The target is a DUF559 domain-containing protein from Coriobacteriales, possibly a single domain of it.

Target sequence: MAPSLSRTQLLMAMYELCGEFAVFRPSDRAERILQEAYRQGMIPLGAGWVRVKDTRGRKTSLWRRDPLVEKHELEQFAQNINGFDGAKKFRWALERMTGICASPFEVQASMLLGLGRRVGGEGLPIKNNHRLALTKLARNLYRYEHCYADIFIEGTEVHPAIDIECQGSSVHDSEAASISDSDRAAALESLGIQVLPLTYRQFVDEESYEAVRALLGKKLNRPLKAKTPAQKRAEQKLRAELFINWETLAQPIACSKTPR

Starting nanobody, numbered sequentially along the chain: EVQLQESGGGLVQAGGSLRLSCAASGRTFRNYNMGWFRQAPGKEREFVAEISESGDSTYYADSVKGRFTISRDNAKNTVYLQMNSLKPEDTAVYYCAAISDRNGWILYWGQGTQVTVSS

A model of the two together, with the target as the first chain:
Amino acid sequence: MAPSLSRTQLLMAMYELCGEFAVFRPSDRAERILQEAYRQGMIPLGAGWVRVKDTRGRKTSLWRRDPLVEKHELEQFAQNINGFDGAKKFRWALERMTGICASPFEVQASMLLGLGRRVGGEGLPIKNNHRLALTKLARNLYRYEHCYADIFIEGTEVHPAIDIECQGSSVHDSEAASISDSDRAAALESLGIQVLPLTYRQFVDEESYEAVRALLGKKLNRPLKAKTPAQKRAEQKLRAELFINWETLAQPIACSKTPR
Amino acid sequence: EVQLQESGGGLVQAGGSLRLSCAASGRTFRNYNMGWFRQAPGKEREFVAEISESGDSTYYADSVKGRFTISRDNAKNTVYLQMNSLKPEDTAVYYCAAISDRNGWILYWGQGTQVTVSS
């Protein structure tokens, strides 16, 4: 029963199950496979992808899916598998889940930044989908009561709070979105939060990622620690697992309630 | 998944009033801004009103300000649109929408309810 998922792959799967994911477009074949698997009960209820509609009711090029599982359901399951093979791996992954992600890029960035250096990450104390209440002044710029930071680092005595925004053309495309990036940034700055927009390429390309590390060091008012040779090898292993073709996310996922 | 069901539409004389309701079922209603949109024949769907999660903030299209009032009852998972001083140009199918405060996407649309204002 237990697939030979690595701890990294298991954590990625947990983010996917609990996340509200938006992707550009599943292939027509992947869509048919998902619908058939749903009809046969091979995947969880509500797993169907739906077309995002804009404010004029028109279909966009984007598809989205609601969360398949809530984190507390995973926590309850972890309590029920104590003593089973794979239970340590499951709990390891669950303990390292930093919150709810809305895209594959957010997962990849969160794991690379948040996981410990021994397993190839940066060890930063991040939180995903961090909800921030806006003042009435900020609402003059941004019409919602809250704003959500993609990857949030709490402020300290030596640096302000930081919101790392996972930029993608489709997420901020006016086709589906009603919130301007500049209005969001102004609202966050009104709360004293520094916004750092980063792109997928800046994480995937290792040279660009070193520039990202330097920029984060400046924002944190402390250079990120240099990685040892062992930590660099761990990062390469992590990267090999993180940066896969997410088009396979449209593949049916076998339904299993009890990997005991 | 959230399902939205509008009600309260119908035929009304110009100058009259109607109250639309939108009942939500499924996941947590209180995590969304709620909105009303409308679509007249041959026109694109347009914004009418929006209300924040707590109900503390409301927003209106210029064409309905002062005449329409949006409200919500989070205990009943229901959003309302009180429409007063109705005009023939208010004739449309009215749609309820659930809007993510994370990215401003409309995550769910209702089926719509017809409002017809006769002169």
């Amino acid at each position: 029963m237990a697939p030979s998922l690595s701890r990294t792959q298991l954590l990625m799967a947990m983010y996917e199950l609990c996340g509200e994911f938006a992707v550009f477009r599943p292939s027509d074949r992947a869509e048919r496979i998902l619908q058939e698997a749903y009809r046969q009960g091979m995947i969880p209820l509500g797993a169907g992808w739906v077309r995002v509609k804009d404010t004029r009711g028109r279909k966009t090029s984007l598809w989205r899916r609601d969360p398949l599982v809530e984190k507390h359901e995973l926590e309850q399951f972890a309590q029920n598998i104590n003593g089973f093979d794979g239970a340590k791996k499951f709990r390891w992954a669950l303990e390292r889940m930093t919150g709810i992600c809305a895209s594959p890029f957010e997962v990849q960035a969160s794991m690379l930044l948040g996981l410990g250096r021994r397993v190839g990450g940066e060890g930063l104390p991040i939180k995903n989908n961090h909800r921030l209440a806006l003042t009435k002044l900020a609402r003059n710029l941004y019409r919602y009561e809250h704003c959500y930071a993609d990857i949030f680092i709490e402020g300290t005595e030596v640096h302000p709070a930081i919101d790392i925004e996972c930029q993608g053309s489709s997420v901020h495309d006016s086709e589906a979105a009603s919130i301007s990036d500049s209005d969001r940034a102004a609202a966050l700055e009104s709360l004293g939060i520094q916004v750092l927009p980063l792109t997928y390429r800046q994480f995937v390309d290792e040279e660009s990622y070193e520039a990202v590390r330097a920029l984060l060091g400046k924002k944190l008012n402390r250079p990120l620690k240099a990685k040892t040779p062992a930590q660099k090898r761990a990062e390469q292993k992590l990267r090999a697992e993180l940066f896969i073709n997410w088009e396979t996310l449209a593949q049916p996922i076998a339904c299993s309630k009890t990997p005991r | 998944e959230v399902q939205l069901q509008e009600s309260g539409g119908g035929l009304v004389q110009a100058g009259g009033s109607l109250r639309l309701s939108c009942a939500a079922s499924g996941r947590t209603f209180r995590n969304y801004n709620m909105g009303w949109f409308r679509q007249a024949p041959g026109k694109e769907r347009e914004f009418v009103a929006e209300i924040s999660e707590s109900g503390d903030s409301t927003y209106y299209a210029d064409s309905v300000k002062g005449r329409f009032t949006i409200s919500r009852d989070n205990a009943k998972n229901t959003v309302y649109l009180q429409m007063n001083s109705l005009k023939p140009e208010d004739t449309a199918v009215y749609y309820c929408a659930a809007i993510s405060d994370r990215n401003g996407w409309i995550l769910y649309w209702g089926q719509g309810t017809q409002v017809t204002v006769s002169s």

Nothing here was measured: the structures and all effects on binding are a model's predictions.

## Position 53

What does Glu53→Gln, in the binder's CDR2, do to the starting design?

Predicted binding is essentially unchanged, and the start remains the working design. Glutamate forms a salt bridge with target Arg131, whereas the similarly sized but neutral glutamine hydrogen-bonds to Arg131 and His146. These bonds may make up for the lost charge pair.

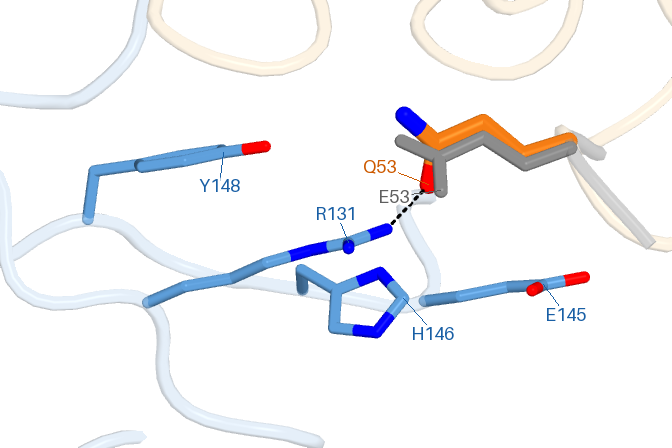
Glu53→Gln beside target Arg131, Glu145 and His146, with the old side chain gray, the new one orange and target residues blue. These views use one predicted model apiece and draw its polar contacts as dashes; the text goes by what most predictions agree on, which may be fewer bonds.

## Positions 101 and 102

How does a candidate with Asp101→Val and Arg102→Ile in CDR3 fare?

Predicted affinity is far lower, and the binder cannot be placed reliably. Its Asp101 had rested against target Tyr144 and hydrogen-bonded to Tyr148, while Arg102 had made salt bridges with Glu106 and Asp150 and a hydrogen bond to Asn129. Hydrocarbon side chains can supply none of these polar bonds, though the blame cannot be divided.

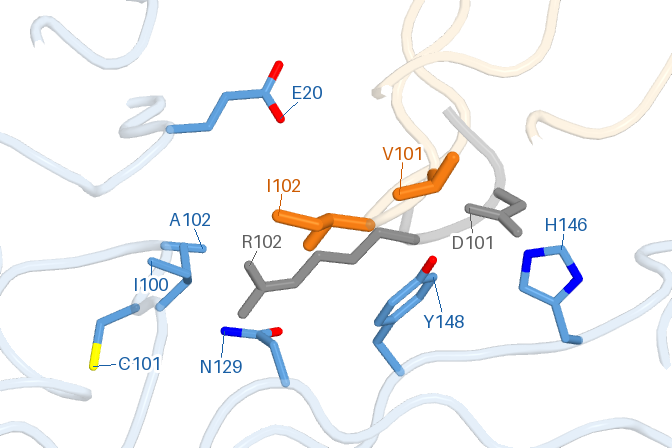
Asp101→Val and Arg102→Ile near target Asn129, His146 and Tyr148.

## Position 108

What follows from Tyr108→Asn, at the end of CDR3?

The modelled interface deteriorates. Tyrosine hydrogen-bonds to target Asp66, but asparagine finds no lasting partner, probably because it is too short. The binder's Glu1 also ends up near Asp66, bringing two negative charges together.

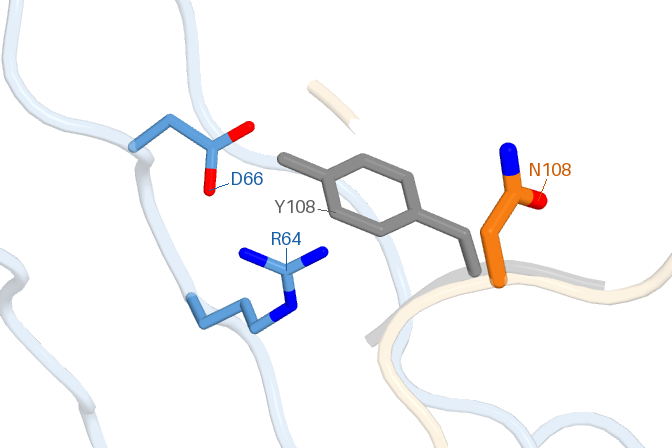
Tyr108→Asn with target Arg64 and Asp66.

## Positions 33, 53 and 102

What happens when Asn33→Asp in CDR1 is combined with Glu53→Tyr and Arg102→Lys?

Predicted binding is much weaker, with no dependable placement. In the working design, Asn33 lies against target Tyr144, Glu53 pairs with Arg131, and Arg102 bridges Glu106 and Asp150. Lysine keeps the charge but lacks arginine's broad group of hydrogen-bond donors. That could matter, but so could either of the other replacements.

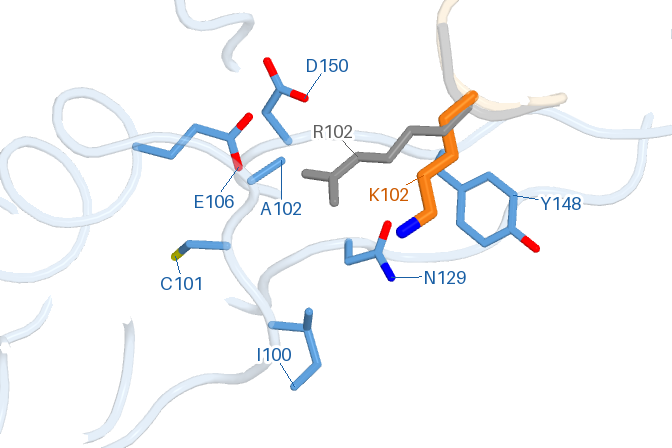
Arg102→Lys among target Glu106, Asn129, Tyr148 and Asp150.

## Positions 55, 57 and 108

Where do Gly55→Arg and Ser57→Asn in CDR2, together with Tyr108→Phe, leave the binder?

The modelled interface deteriorates sharply, and the binding position becomes uncertain. The binder's Gly55 and Ser57 had only grazed target Glu145 and Arg139, respectively. Phenylalanine lacks the hydroxyl that bonded to target Asp66, and replacing glycine may strain the CDR2 turn, but neither effect is isolated.

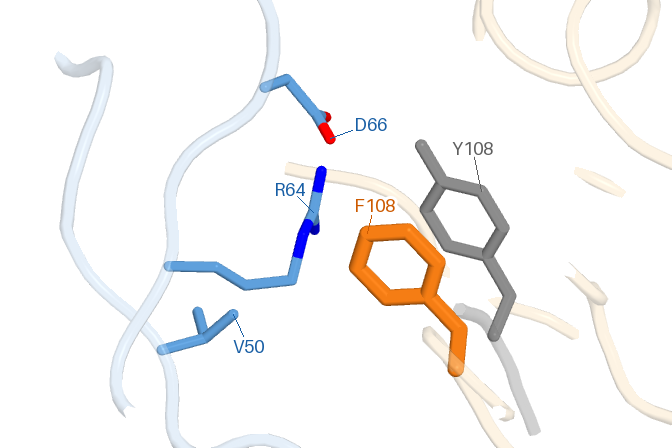
Tyr108→Phe near target Val50, Arg64 and Asp66.

## Positions 54 and 107

What is the effect of Ser54→Arg in CDR2 with Leu107→Asn in CDR3?

Predicted affinity drops steeply, and no trustworthy arrangement emerges. The binder's Ser54 had held target Glu145 through both backbone and side chain, and Leu107 had leaned on Arg64. A bulky arginine may disrupt the first contact, and a polar asparagine may serve the second poorly.

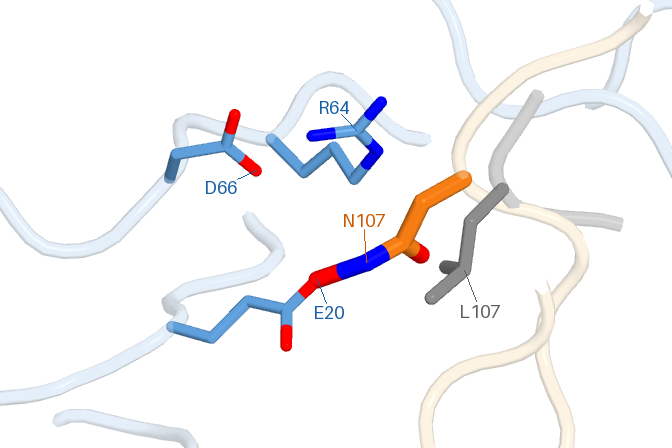
Leu107→Asn near target Glu20, Arg64 and Asp66.

## Positions 101 and 103

How does CDR3 respond to Asp101→Glu and Asn103→Phe?

Predicted binding is stronger, and this candidate becomes the working design. Where aspartate met target Tyr144 and Tyr148, the longer glutamate reaches Arg184 for a salt bridge and hydrogen-bonds to Tyr142 and the backbone of Tyr148. Asparagine had merely brushed target residues 177 to 179, while phenylalanine settles against Glu20, Ala102 and Val171. Extra reach and extra buried surface could both contribute.

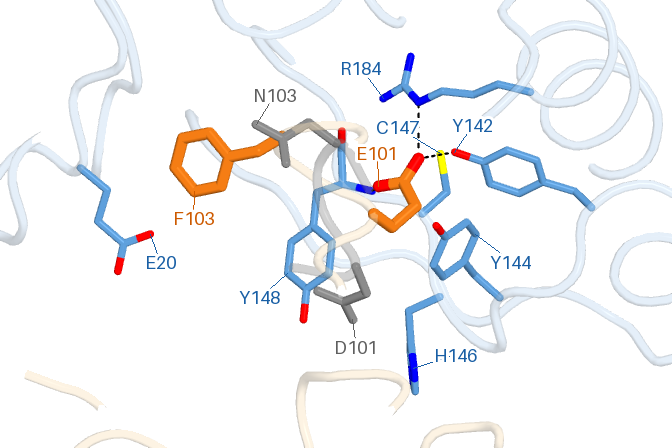
Asp101→Glu and Asn103→Phe with target Glu20, Tyr142, Tyr148 and Arg184.

## Positions 53 and 105

What comes of Glu53→Trp paired with Trp105→Tyr in CDR3?

Predicted affinity is lower. Tryptophan at binder position 53 contacts target Glu145 and His146 but gives up the salt bridge to Arg131. At 105, the old tryptophan covered target Ala22, Val52, Arg64, Ala176 and Ala177 and bonded to the Val171 backbone; tyrosine touches just Val52 and Leu62. Binder Arg102 also loses a salt bridge to target Glu20, so the cause is unresolved.

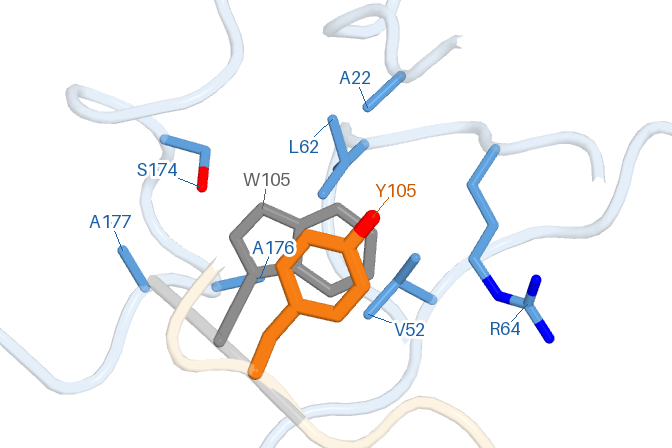
Trp105→Tyr with target Ala22, Val52, Leu62 and Arg64.

## Position 100

What does Ser100→His, in CDR3, do on its own?

The modelled interface deteriorates badly, leaving the binder without a credible position. Serine had only skimmed target Tyr144, so lost contacts do not explain this. The larger ring may fit poorly in the loop as it currently stands.

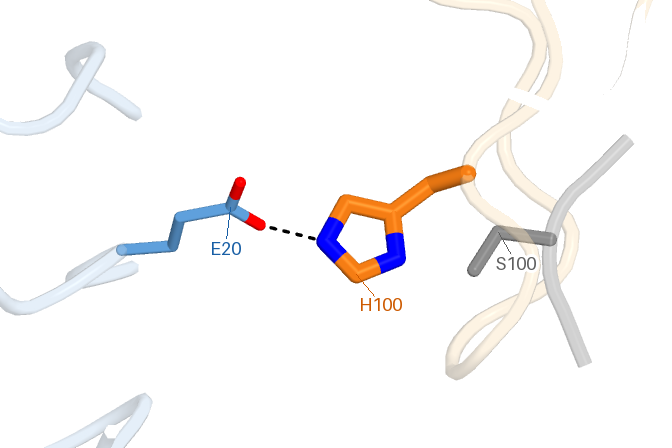
Ser100→His near target Glu20.

## Positions 55, 104 and 105

How does a candidate carrying Gly55→Pro, Gly104→Leu and Trp105→Phe compare?

Its predicted binding is far weaker, and its placement is unreliable. The binder's Gly104 had made backbone hydrogen bonds with target Ser178, and Trp105 had covered the patch around Val52. Phenylalanine offers less surface, and proline restricts the backbone at a position that only grazed target Glu145. No single replacement can be blamed.

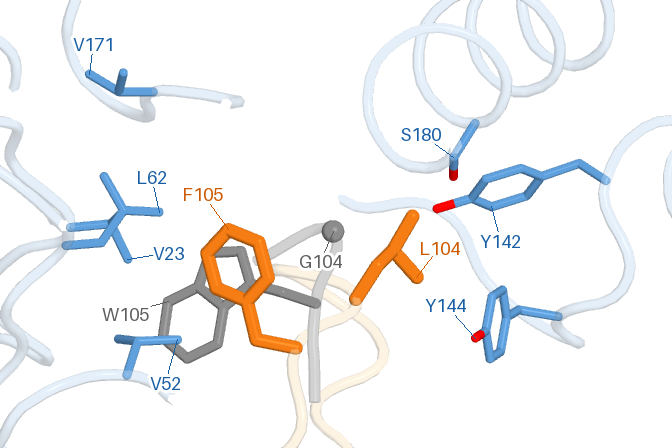
Gly104→Leu and Trp105→Phe near target Val52, Leu62, Tyr142 and Tyr144.

## Positions 104 and 107

What results from placing two aromatics in CDR3, Gly104→Tyr and Leu107→Trp?

Predicted affinity stays about level, and the working design is retained. Tyrosine exchanges glycine's bonds to target Ser178 for a hydrogen bond to Asp181 and contact with Arg184. Tryptophan lies against target Thr55, whereas leucine engaged Arg64. Gains and losses appear to cancel.

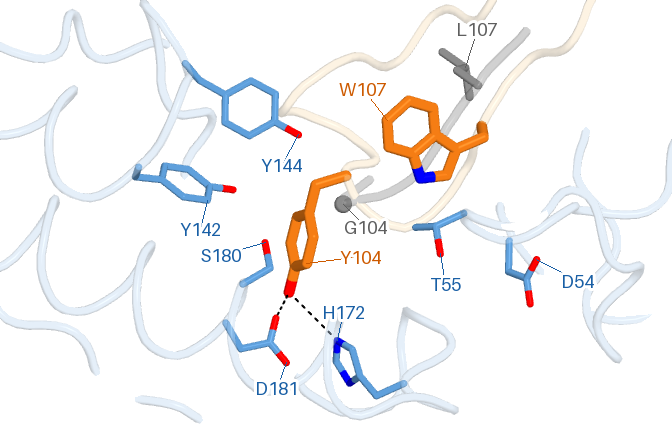
Gly104→Tyr and Leu107→Trp with target Thr55, Tyr144 and Asp181.

## Position 52

What difference does Ser52→Asn make in CDR2?

Predicted binding weakens. Asparagine keeps serine's hydrogen bond to target Glu145 but not its close fit against that residue. Further away, binder Arg102 loses target Glu20 and binder Phe103 loses Val171. The site seems to suit the smaller side chain.

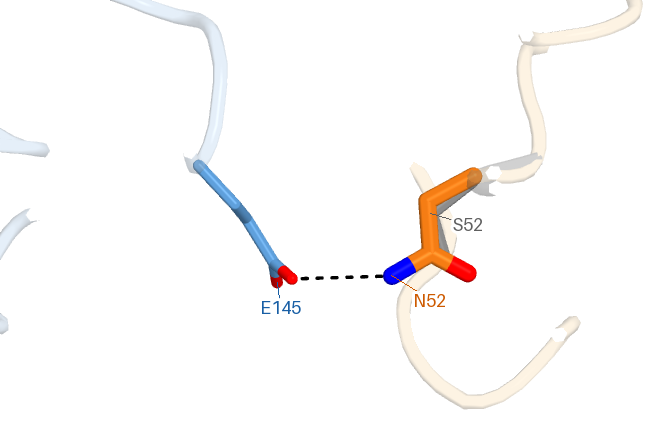
Ser52→Asn at target Glu145, with the old binder laid onto the new pose.

## Position 54

What does Ser54→Arg do without a second replacement?

Predicted affinity is lower, and the binder sits differently. Serine's hydrogen bonds to target Glu145 disappear, and the arginine lands near the target's positively charged Arg131. Binder Ser52 lets go of Glu145 too. An acidic neighbor evidently does not guarantee a salt bridge; size and charge repulsion probably count for more here.

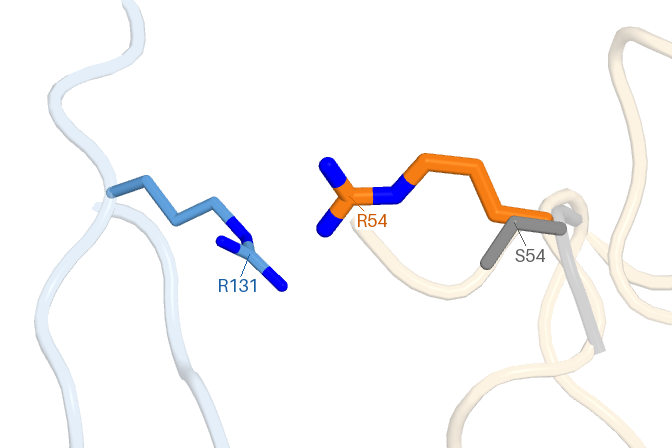
Ser54→Arg near target Arg131, with the old binder laid onto the new pose.

## Position 104

How does Gly104→His affect the complex?

The modelled interface improves, making this the working design. Glycine's backbone bonds to target Ser178 give way to a histidine ring against Tyr144. The binder also repositions: its Tyr32 gains target Asp66 and its Phe47 gains Arg143, while its Asn33 leaves Tyr144 and its Glu44 and Arg45 no longer press against Arg56. The benefit may come from the ring contact, the new placement or both.

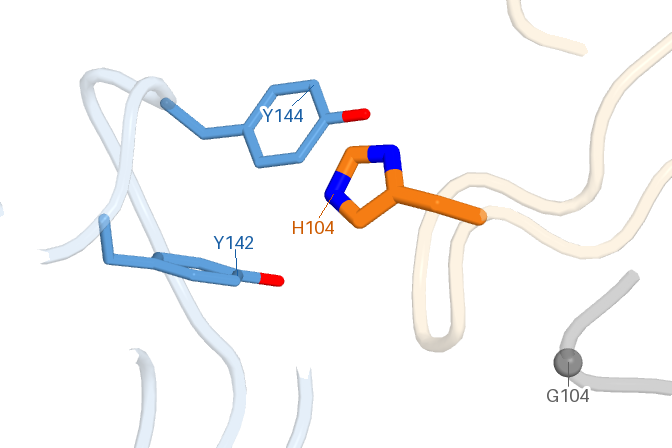
Gly104→His with target Tyr142 and Tyr144, the old binder laid onto the new pose.

## Positions 100, 105 and 107

What happens when Ser100→His, Trp105→Tyr and Leu107→Lys arrive together?

Predicted binding strengthens, and all three enter the working design. Histidine hydrogen-bonds to target Glu20, where serine had rested on Arg64. Lysine adds a salt bridge to Glu20, and its long chain preserves leucine's contact with Arg64. Tyrosine keeps target Val52, Leu62 and Arg64 but drops Ala22 and Ser170. The binder moves again, recovering starting contacts such as its Asn33 with target Tyr144.

Engaging Glu20 is a plausible source of the gain, though no replacement is isolated. Ser100→His was very costly alone in an earlier design, so its effect appears to depend on its neighbors.

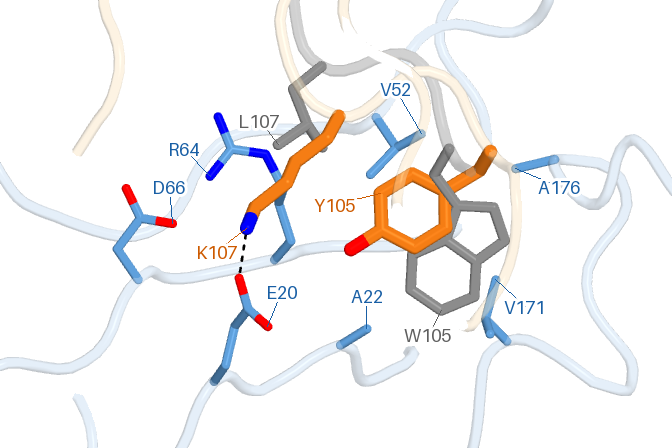
Trp105→Tyr and Leu107→Lys with target Glu20, Val52 and Arg64.

## Positions 52, 53 and 55

How does CDR2 take Ser52→Asp, Glu53→Ile and Gly55→Ala?

Predicted affinity falls a long way, and the model settles on no convincing complex. Aspartate would put a negative charge where serine bonded to target Glu145. Isoleucine cannot reproduce glutamate's bonds to target Arg131 and His146, and alanine may hinder the turn at glycine, which made little contact. Their separate costs are unknown.

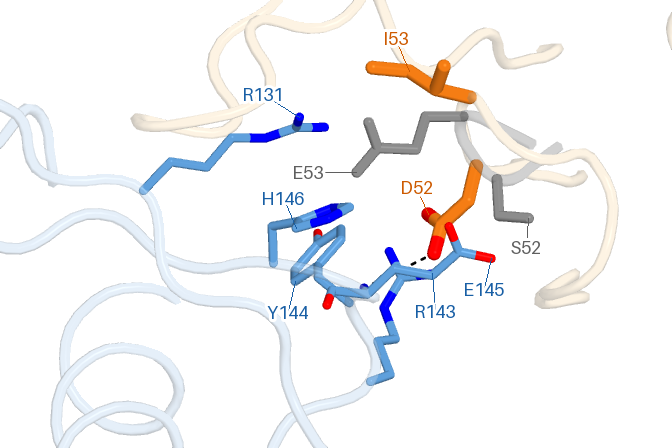
Ser52→Asp and Glu53→Ile near target Arg131, Glu145 and His146.

## Position 102

What does Arg102→Tyr do by itself?

Predicted binding is much weaker. Tyrosine still lies against target Tyr148 and also touches Arg184, but arginine's salt bridges to Glu106 and Asp150 and its hydrogen bond to Asn129 are gone. This single replacement suggests that ring contact cannot stand in for that charged network, consistent with the earlier candidates carrying isoleucine or lysine.

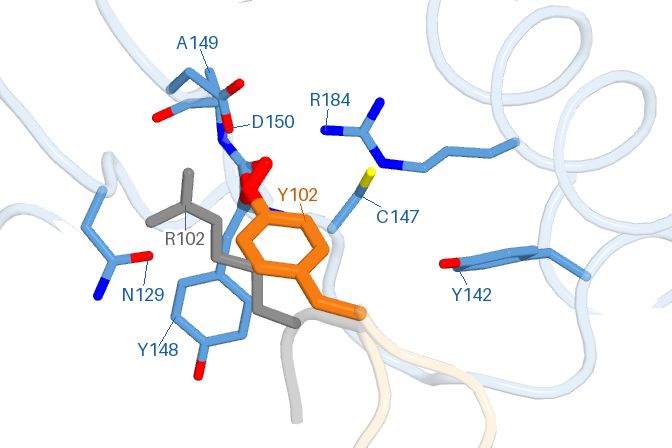
Arg102→Tyr with target Asn129, Tyr148, Asp150 and Arg184.

## What the predictions favor

The best design carries Ser100→His, Asp101→Glu, Asn103→Phe, Gly104→His, Trp105→Tyr and Leu107→Lys, all in CDR3. Its predicted binding is far stronger than the start's, and its interface is modelled with moderate confidence.

Final sequence: EVQLQESGGGLVQAGGSLRLSCAASGRTFRNYNMGWFRQAPGKEREFVAEISESGDSTYYADSVKGRFTISRDNAKNTVYLQMNSLKPEDTAVYYCAAIHERFHYIKYWGQGTQVTVSS

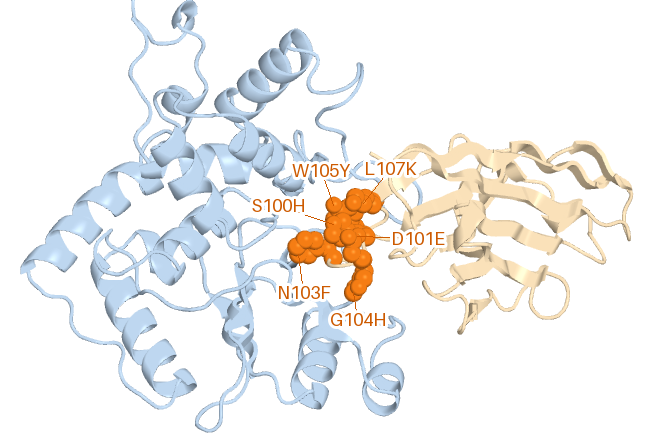
The final complex, with the target pale blue, the binder pale orange and side chains that differ from the start as orange spheres.

The predictions favor arginine at binder position 102, facing target Glu106 and Asp150, and tyrosine at 108, reaching Asp66. In CDR2 they favor small serines at 52 and 54 around target Glu145, and glutamate or glutamine at 53 for Arg131 and His146.

Elsewhere in CDR3, they favor histidine at 104 against target Tyr142 and Tyr144. With support only from combined replacements, they also favor Glu101 by target Tyr148, Phe103 on target Ala102, an aromatic at 105 over Val52 and Leu62, and His100 with Lys107 facing Glu20. Framework residues complete the interface along target Lys53 to Arg58.

The changes to avoid are losing the binder's Arg102, enlarging its Ser52 or Ser54, shortening Tyr108, and adding His100 without the accompanying loop changes. Binder Gly55 is best left alone too, although it was only ever replaced alongside other residues.